The target was COP9 signalosome complex subunit 7 from Schizosaccharomyces pombe.

Target sequence: MEEKISQAIDDPNVFCFQELWIECQEVQKSQPIDSAVLRTLEIFCRGDIRDASSEWNELRFKKLRLLTLIDLANRHVGSSVSFETILVHLQLDRLPPSDPTFTVEYYIMQAMMNQILVGKINAKTQTLHVSWALERFLDSKRIDEMKYSLDRFIERCSNILFQLDAGTPSVSKSFKRASRMSSSDGIDYMVFDKRPRPDDTDFDL

Starting minibinder: SKKKRKKKVKRVTKKIAKDAKKSLKVLKSGKFDKKKYKAASKMTHLVEGAPDDKEIEKLIDEYES

Predicted structure:
Amino acid sequence: MEEKISQAIDDPNVFCFQELWIECQEVQKSQPIDSAVLRTLEIFCRGDIRDASSEWNELRFKKLRLLTLIDLANRHVGSSVSFETILVHLQLDRLPPSDPTFTVEYYIMQAMMNQILVGKINAKTQTLHVSWALERFLDSKRIDEMKYSLDRFIERCSNILFQLDAGTPSVSKSFKRASRMSSSDGIDYMVFDKRPRPDDTDFDL
Amino acid sequence: SKKKRKKKVKRVTKKIAKDAKKSLKVLKSGKFDKKKYKAASKMTHLVEGAPDDKEIEKLIDEYES
């Protein structure tokens, strides 16, 4: 078990440790696992760069900074975060700025290359717009929240489609005001085949 | 024309709802799949970014990239 943990932490392509953490909790019931190894796994599972040990190699520091970045990014999904905020949160402000591997841009590019962050850099404003970032830990509470959010959204889509077929003027006015067919009232929704359909039977009402 | 706007909104709303239903099925299955859970997380982030009727309108306008 301990070798498996070290191999995962040191694997440059591994950024999710939730399954390994759960496995370790089960194994620990019957076999002792070194507390220092468990602490390190806990840090890579849910911790950030503030929890780093001075004894770690540079690859571990790099990975934990990437994990710190995606945690920060998840607090700003659909909005922007400044490079200065990222610099401080990743503890890059204490490192020589002449080294290109100690820059905010380096970490953003590394996160995007590893497909753990989706966003856009605005070089003029020195900001990152975040569209999505990897969720490192999906516990049952978070999965239930996701189910609730998706279910409510599907219901809202059903309501929009029902109102469109009923000819409700407020929905039509909202689309017209916001833009030409590219905006919608809050009951407007998705999942659309390419053929027009007047029927709403695709929804539970 | 209003008729063309209605057809587009209806088409896009059905598409987004279908994609949200796929993500919901993945989460209800209880079967962990790294790729499918990542896709469900992306869909959930889009949905959580549109809590109000106005924001859903904006989402529909932008969805078919």

Every structure and outcome you will meet here was predicted, with no binding measurement behind it.

## Step 1: H45Q/V47A

With H45Q/V47A, the design slightly outperformed the starting one in silico and became the parent sequence. Both mutations sat in the binder's second helix. Gln45 kept histidine's contacts with target Val77, Trp132 and Glu135, and added hydrogen bonds to Asn74 and the Ala133 backbone. An amide can both donate and accept, which perhaps suited that spot. Binder Ala47 gave up valine's contact with target Ser149 but stayed against Phe153.

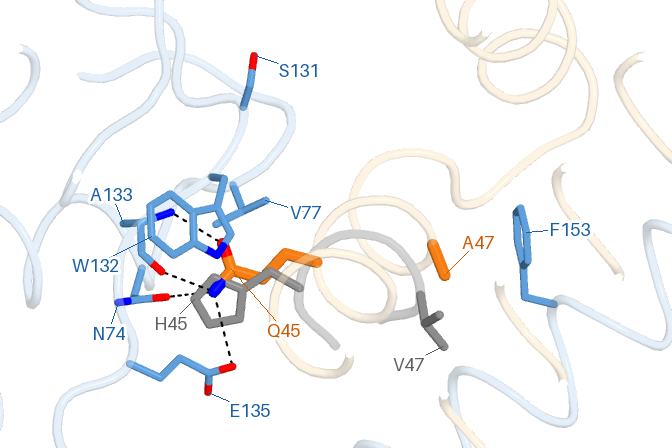
H45Q/V47A near target Asn74, Trp132 and Phe153, with old side chains gray, new ones orange and target residues blue. Here and below, any dashes link polar atoms that lie close in one sampled model; some don't hold up in repeat predictions, and the text doesn't count them.

## Step 2: K10R/F32Y/G49Q

K10R/F32Y/G49Q was expected to help, and all three mutations were carried forward. Binder Gly49, ending the second helix, had only grazed target Val77 and Gly78. Glutamine settled against both and hydrogen-bonded to the Ser131 backbone. Binder Arg10 preserved the salt bridge to target Asp165, and the binder's loop residue Tyr32 stayed on target Glu19. Filling the gap at 49 seemed the likeliest explanation, though it was never tested alone.

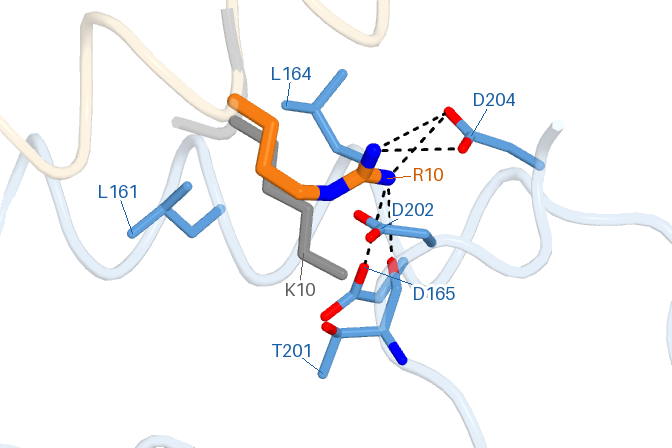
K10R beside target Leu161, Leu164 and Asp165.

## Step 3: K38E/D52S/K54E

K38E/D52S/K54E made little predicted difference, so the parent sequence stayed. In the second helix, binder residue 38 moved from target Trp132 to Leu134. The binder's loop residue 52 lost its backbone hydrogen bond to target Arg156, and residue 54 hardly reached the target. Reversing two charges was apparently tolerated here.

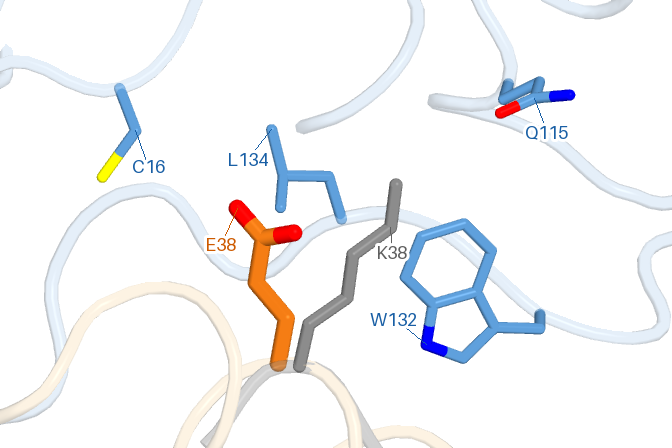
K38E near target Trp132 and Leu134.

## Step 4: K28W/S41H/D52W

K28W/S41H/D52W underperformed badly in silico and was dropped. Binder Trp28 still met target Lys147, binder His41 kept serine's hydrogen bond to target Glu135, and binder Trp52 traded a backbone bond for packing against target Phe153 and Arg156. But the first helix lost contacts with target Asp151, Ile154 and Leu164. Three larger side chains may have kept the binder from seating properly.

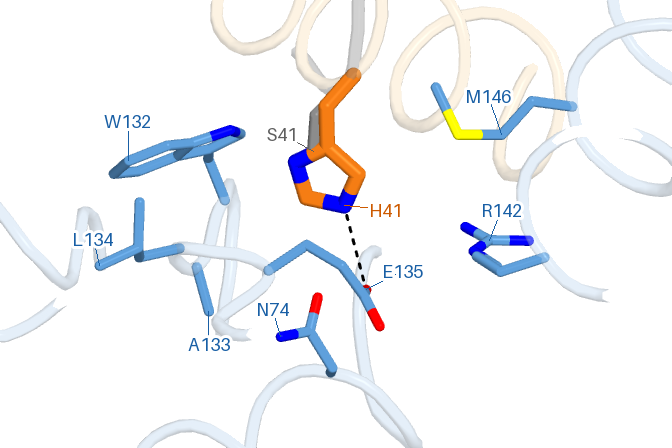
S41H among target Trp132, Glu135 and Arg142.

## Step 5: K3I/K14V/A50D

The prediction hardly moved with K3I/K14V/A50D, which was not kept. In the first helix, binder residue 3 still had no steady partner, and Val14 touched target Leu161 as lysine had. In the loop, binder Asp50 formed a salt bridge with target Arg152 in place of the backbone bond to Arg156. The pose shifted, and gains and losses may have cancelled.

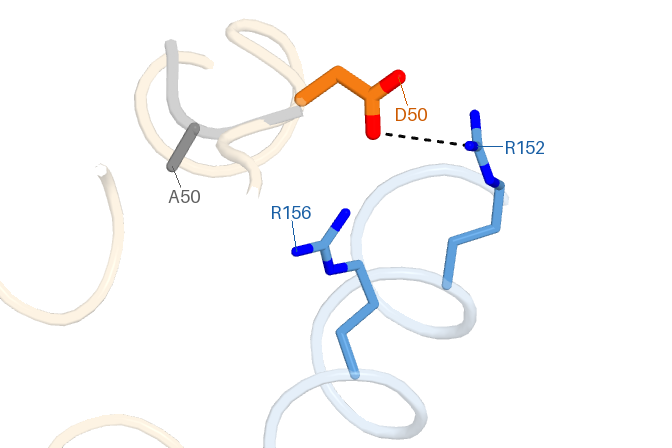
A50D with target Arg152 and Arg156, the old binder laid onto the new pose.

## Step 6: R10K/T44A/Q49S

R10K/T44A/Q49S was expected to hurt slightly, and the parent sequence stood. Binder Lys10 still paired with target Asp165, and binder Ala44 still reached target Met146. Serine at 49, however, retained only target Val77, losing Gly78 and the bond to Ser131. That fitted the idea that reach mattered at the end of the second helix, without proving it.

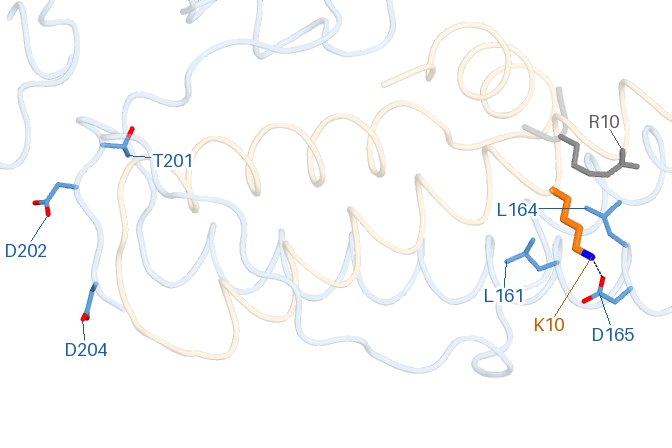
R10K next to target Leu161, Leu164 and Asp165.

## Step 7: K3I/Q45V/D52Q

K3I/Q45V/D52Q ran level with the parent sequence in silico and was set aside. Binder Val45 lost all of glutamine's hydrogen bonds, keeping only target Trp132. Binder Gln52 maintained the backbone bond to target Arg156, and binder Ile3 found Leu205 at the target's far end. So the polar network at 45 was perhaps dispensable, or its loss was offset.

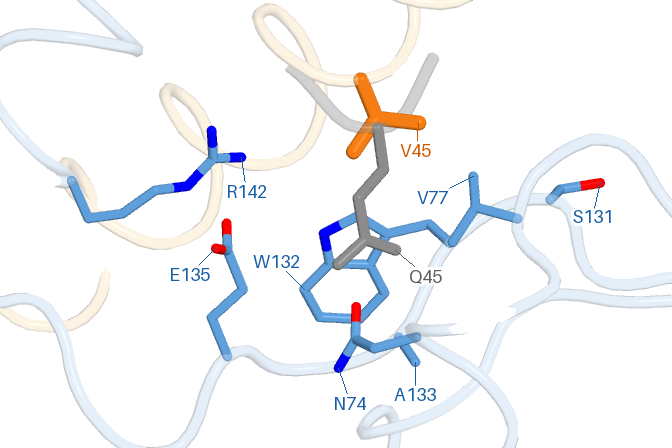
Q45V among target Asn74, Trp132 and Glu135.

## Step 8: T13F/S41N/Q45L

Next came T13F/S41N/Q45L, which was expected to hurt greatly and was discarded. In the first helix, binder Phe13 met the same target residues as threonine: Cys157, Ile160 and Leu161. In the second, Asn41 and Leu45 both lost their hydrogen bonds to target Glu135 as the pose shifted. Notice that binder Ser41 had now been replaced in two large setbacks, although never by itself.

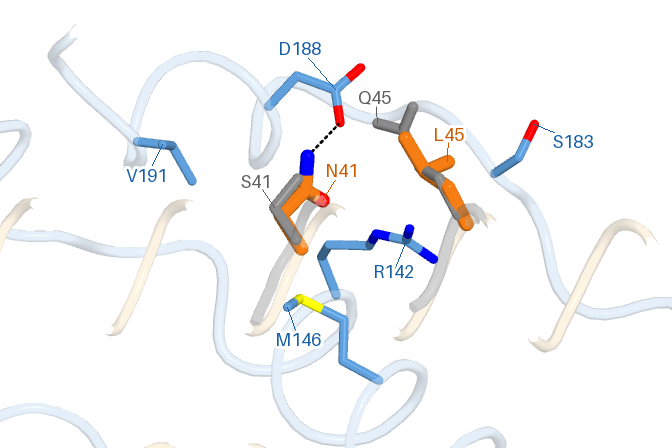
S41N/Q45L with target Arg142, Asp188 and Val191, the old binder laid onto the new pose.

## Step 9: Y37L/E48A/I56Y

In silico, Y37L/E48A/I56Y underperformed, leaving the parent sequence in place. Binder Glu48 had made a salt bridge to target Arg142 and a hydrogen bond to Ser149, and alanine could make neither. Binder Leu37 only brushed target Leu138, where tyrosine had covered Leu138 and Ile143. In the third helix, Tyr56 added target Phe153, but the losses along the second helix plausibly weighed more.

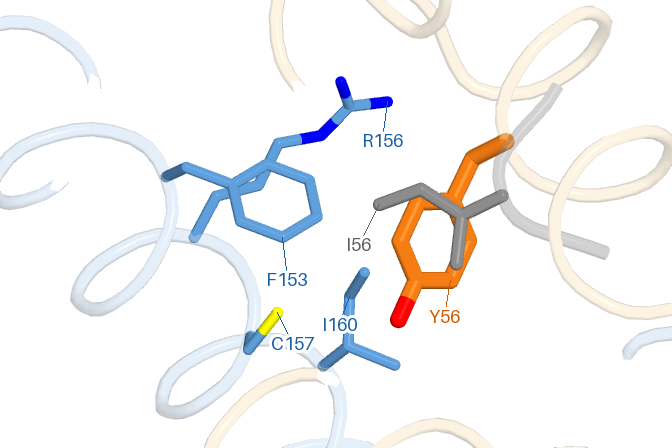
I56Y against target Phe153, Arg156 and Ile160.

## Step 10: T13V/I16M/K34E

T13V/I16M/K34E was expected to help a little, and this design became the parent sequence. Binder Val13 kept target Cys157, Ile160 and Leu161, offering a methyl in place of a hydroxyl, which probably suited that greasy patch. Binder Met16 stayed on target Phe153.

Early in the second helix, binder Lys34 had lacked a steady partner. Glutamate reached target Cys16 and Glu19 and used its backbone to hydrogen-bond to the latter, although this brought two negative charges close. No single mutation could take the credit.

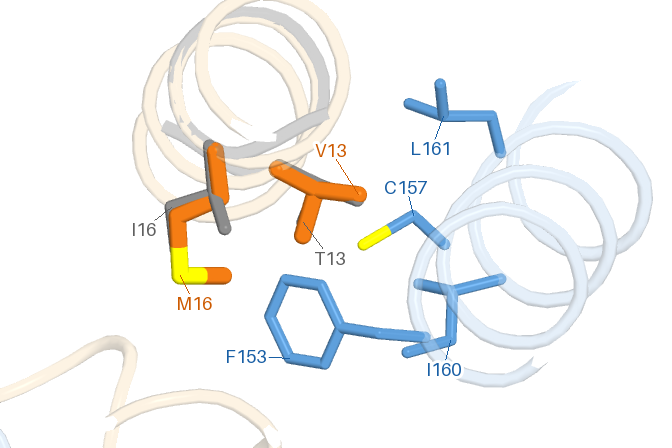
T13V/I16M with target Phe153, Cys157, Ile160 and Leu161, the old binder laid onto the new pose.

## Step 11: K38E/D52S

On the new parent sequence, K38E/D52S was expected neither to help nor to hurt, and was not adopted. Binder Glu38 kept target Leu134 and added Trp132, while binder Ser52, like the aspartate before it, only skimmed target Arg156. As in step 3, neither position seemed particular about its charge.

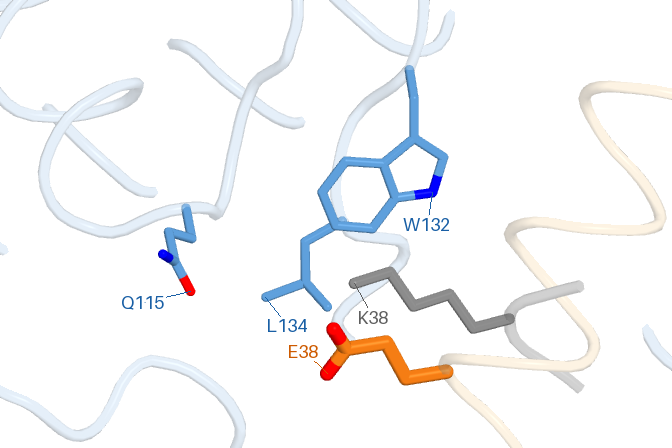
K38E alongside target Gln115, Trp132 and Leu134.

## Step 12: K28E/Q45N

K28E/Q45N roughly matched the parent sequence in silico and did not replace it. Binder Glu28 lay against target Lys147, which lysine had scarcely reached. The shorter amide at binder position 45 lost target Asn74, Val77 and Ala133, but kept Trp132 and bonded to the Ser131 backbone. This site appeared to accept more than one arrangement.

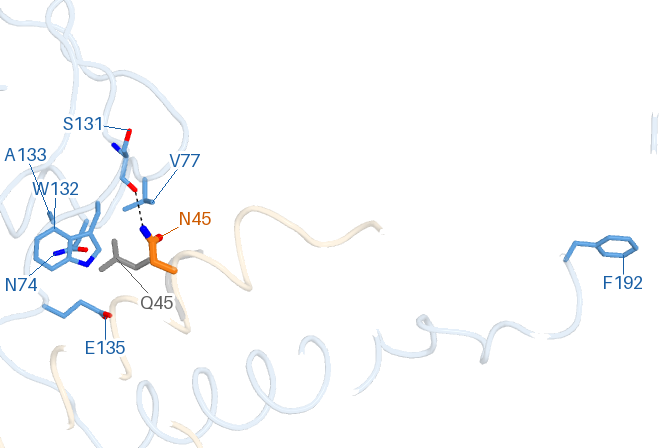
Q45N near target Asn74, Ser131 and Trp132.

## Step 13: K42T/Y63L

The pair K42T/Y63L was expected to hurt and went no further. In the second helix, binder Thr42 kept target Trp132 and added a hydrogen bond to it, while Leu63, near the binder's end, picked up target Leu205. The cost may have arisen elsewhere, because the shifted pose lost contacts with target Phe153, Ile154 and Arg156.

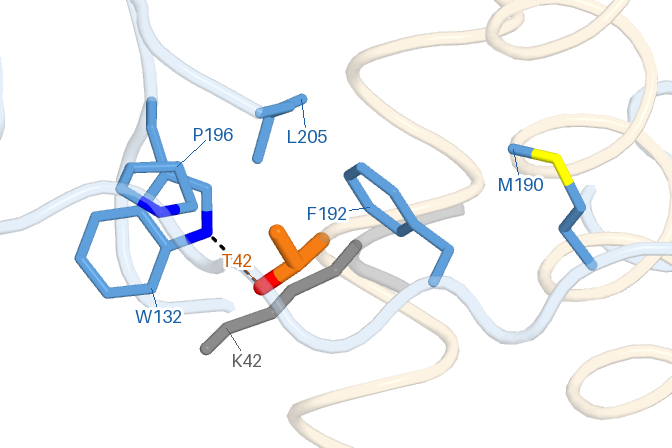
K42T with target Trp132 and Pro196.

## Step 14: K6S/D19Y/Y63T

K6S/D19Y/Y63T underperformed in silico and was left behind. Binder residues 19 and 63, previously without steady partners, engaged the target's C-terminal stretch, including Met190 and Val191. Meanwhile the first helix loosened from target Leu164: binder Ser6 hardly reached it, and Val9 let go. The new contacts apparently did not compensate.

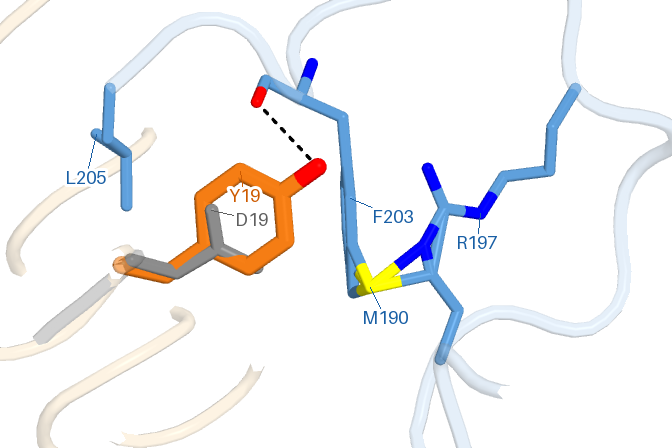
D19Y with target Met190, Phe203 and Leu205, the old binder laid onto the new pose.

## Step 15: L27W/Y32R/Q49N

For L27W/Y32R/Q49N the prediction was essentially unchanged, and the parent sequence was retained. Late in the first helix, binder Trp27 kept target Met146 and Lys147 and exchanged Ile143 for Leu138. Binder Arg32 gained a salt bridge to target Glu19 but gave up Gln18 and Ile22, and binder Asn49 lost target Gly78. Charge pairing may have balanced the lost packing.

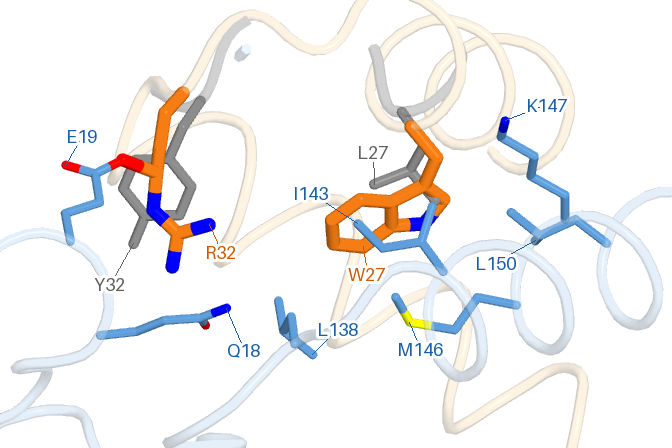
L27W/Y32R with target Glu19, Leu138 and Met146, the old binder laid onto the new pose.

## Step 16: K14R/D19K/A50S

K14R/D19K/A50S was expected to hurt and was rejected. From the first helix, binder Arg14 added a salt bridge to target Asp185, and Lys19 reached target Met190. Binder Ser50 kept its backbone bond to target Arg156, but neighbouring Pro51 lost its own, and binder Ile56 came off target Phe153 and Arg156. That loosening was a possible cause.

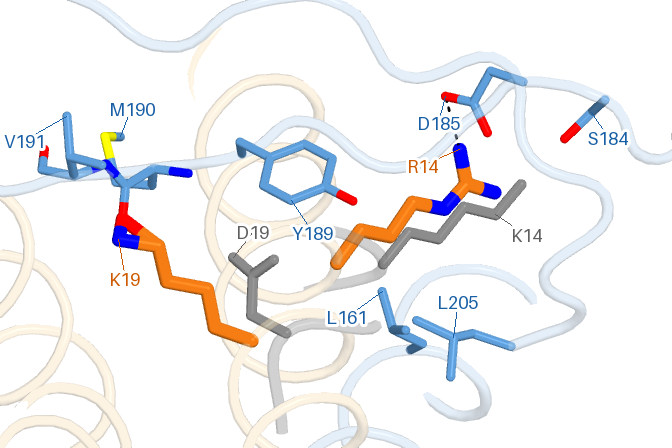
K14R/D19K near target Leu161, Asp185 and Met190.

## Step 17: A40W/L46V/Q49F

With A40W/L46V/Q49F, the design underperformed by a wide margin in silico and was abandoned. All three second-helix positions gained target contacts: 40 with Leu138 and Met146, 46 with Phe153, and 49 with Tyr189 through Val191. Yet binder Tyr32 lost target Gln18, Glu19 and Ile22. The two new aromatic side chains may have levered the binder out of place.

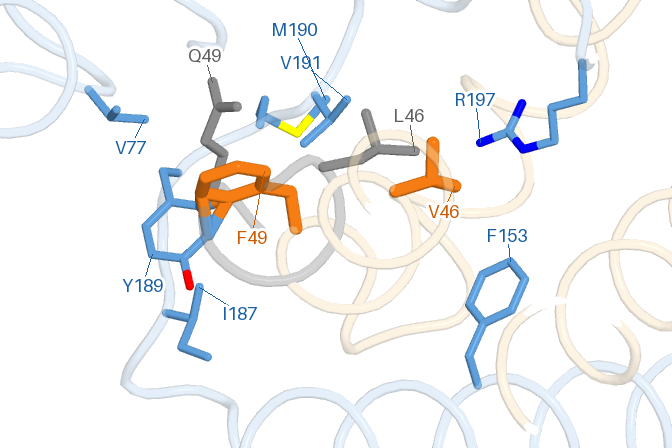
L46V/Q49F with target Val77, Phe153 and Tyr189.

## Step 18: V13W/Q49N/I56E

V13W/Q49N/I56E was expected to hurt, so the parent sequence held. Binder Trp13 added target Phe153, and binder Asn49 kept target Val77 and Gly78. Binder Glu56 retained target Ile160 but lost Phe153 and Arg156. A charge beside that hydrophobic surface, or crowding at 13, could have been responsible.

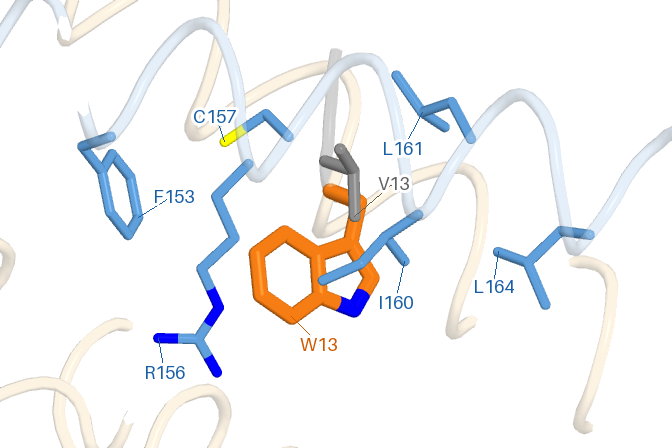
V13W against target Phe153, Cys157, Ile160 and Leu161.

## Step 19: K38I/L59A

K38I/L59A came out about even in silico and was not carried forward. Binder Ile38 rested on target Leu134, as lysine had. In the third helix, Ala59 lost leucine's contact with target Phe153, and binder Ile56 lost that ring too. The contacts did not explain why this cost so little.

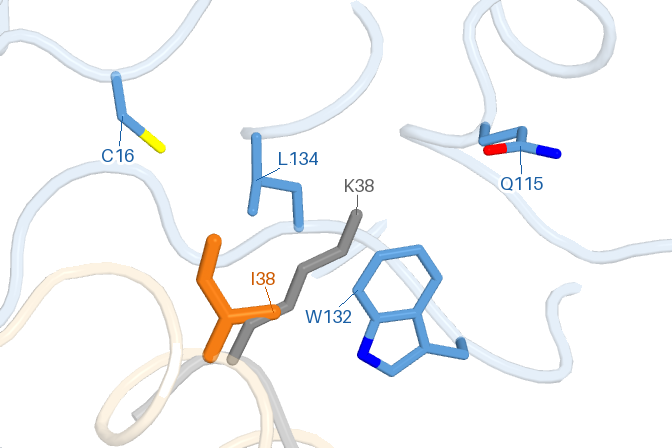
K38I beside target Trp132 and Leu134.

## What the predictions favored

The best design came from step 10. It carried K10R/T13V/I16M/F32Y/K34E/H45Q/V47A/G49Q and far outperformed the start in silico, with a confidently predicted interface.

Final sequence: SKKKRKKKVRRVVKKMAKDAKKSLKVLKSGKYDEKKYKAASKMTQLAEQAPDDKEIEKLIDEYES

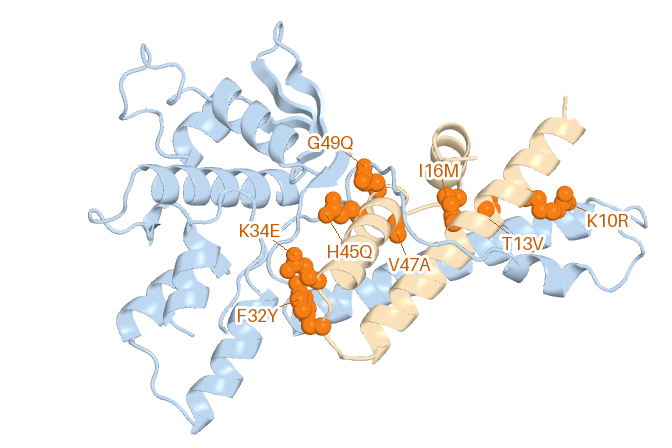
The final complex, with the target pale blue, the binder pale orange and side chains that differ from the start as orange spheres.

So what did this target want? Because mutations always came in groups, these lessons are inferences. The predictions favored a largely hydrophobic face along the target helix from Ile143 to Leu164. Binder Val9, Val13, Met16, Ala17, Ala20, Leu24 and Leu27 supplied it, joined around target Phe153 by binder Met43, Ala47 and Ile56.

Beside that face, they favored well-placed polar groups: a small Ser41 for target Glu135, an acidic Glu48 for target Arg142, a basic residue at 10 for target Asp165, and the loop backbone at 50 and 51 for target Arg156. Glutamine suited binder positions 45 and 49, although asparagine could be tolerated, and tyrosines at 32 and 37 covered target Glu19 and Leu138, respectively. Binder position 38 was permissive.

The predictions disfavored designs that put aromatic bulk at binder positions 13, 40 or 49, replaced Ser41 or Ile56, or removed Tyr37 and Glu48 together. New contacts with the target's C-terminal stretch kept appearing without predicted benefit, so the advantage lay in refining the fit along the target's helix while leaving the binder's polar anchors intact.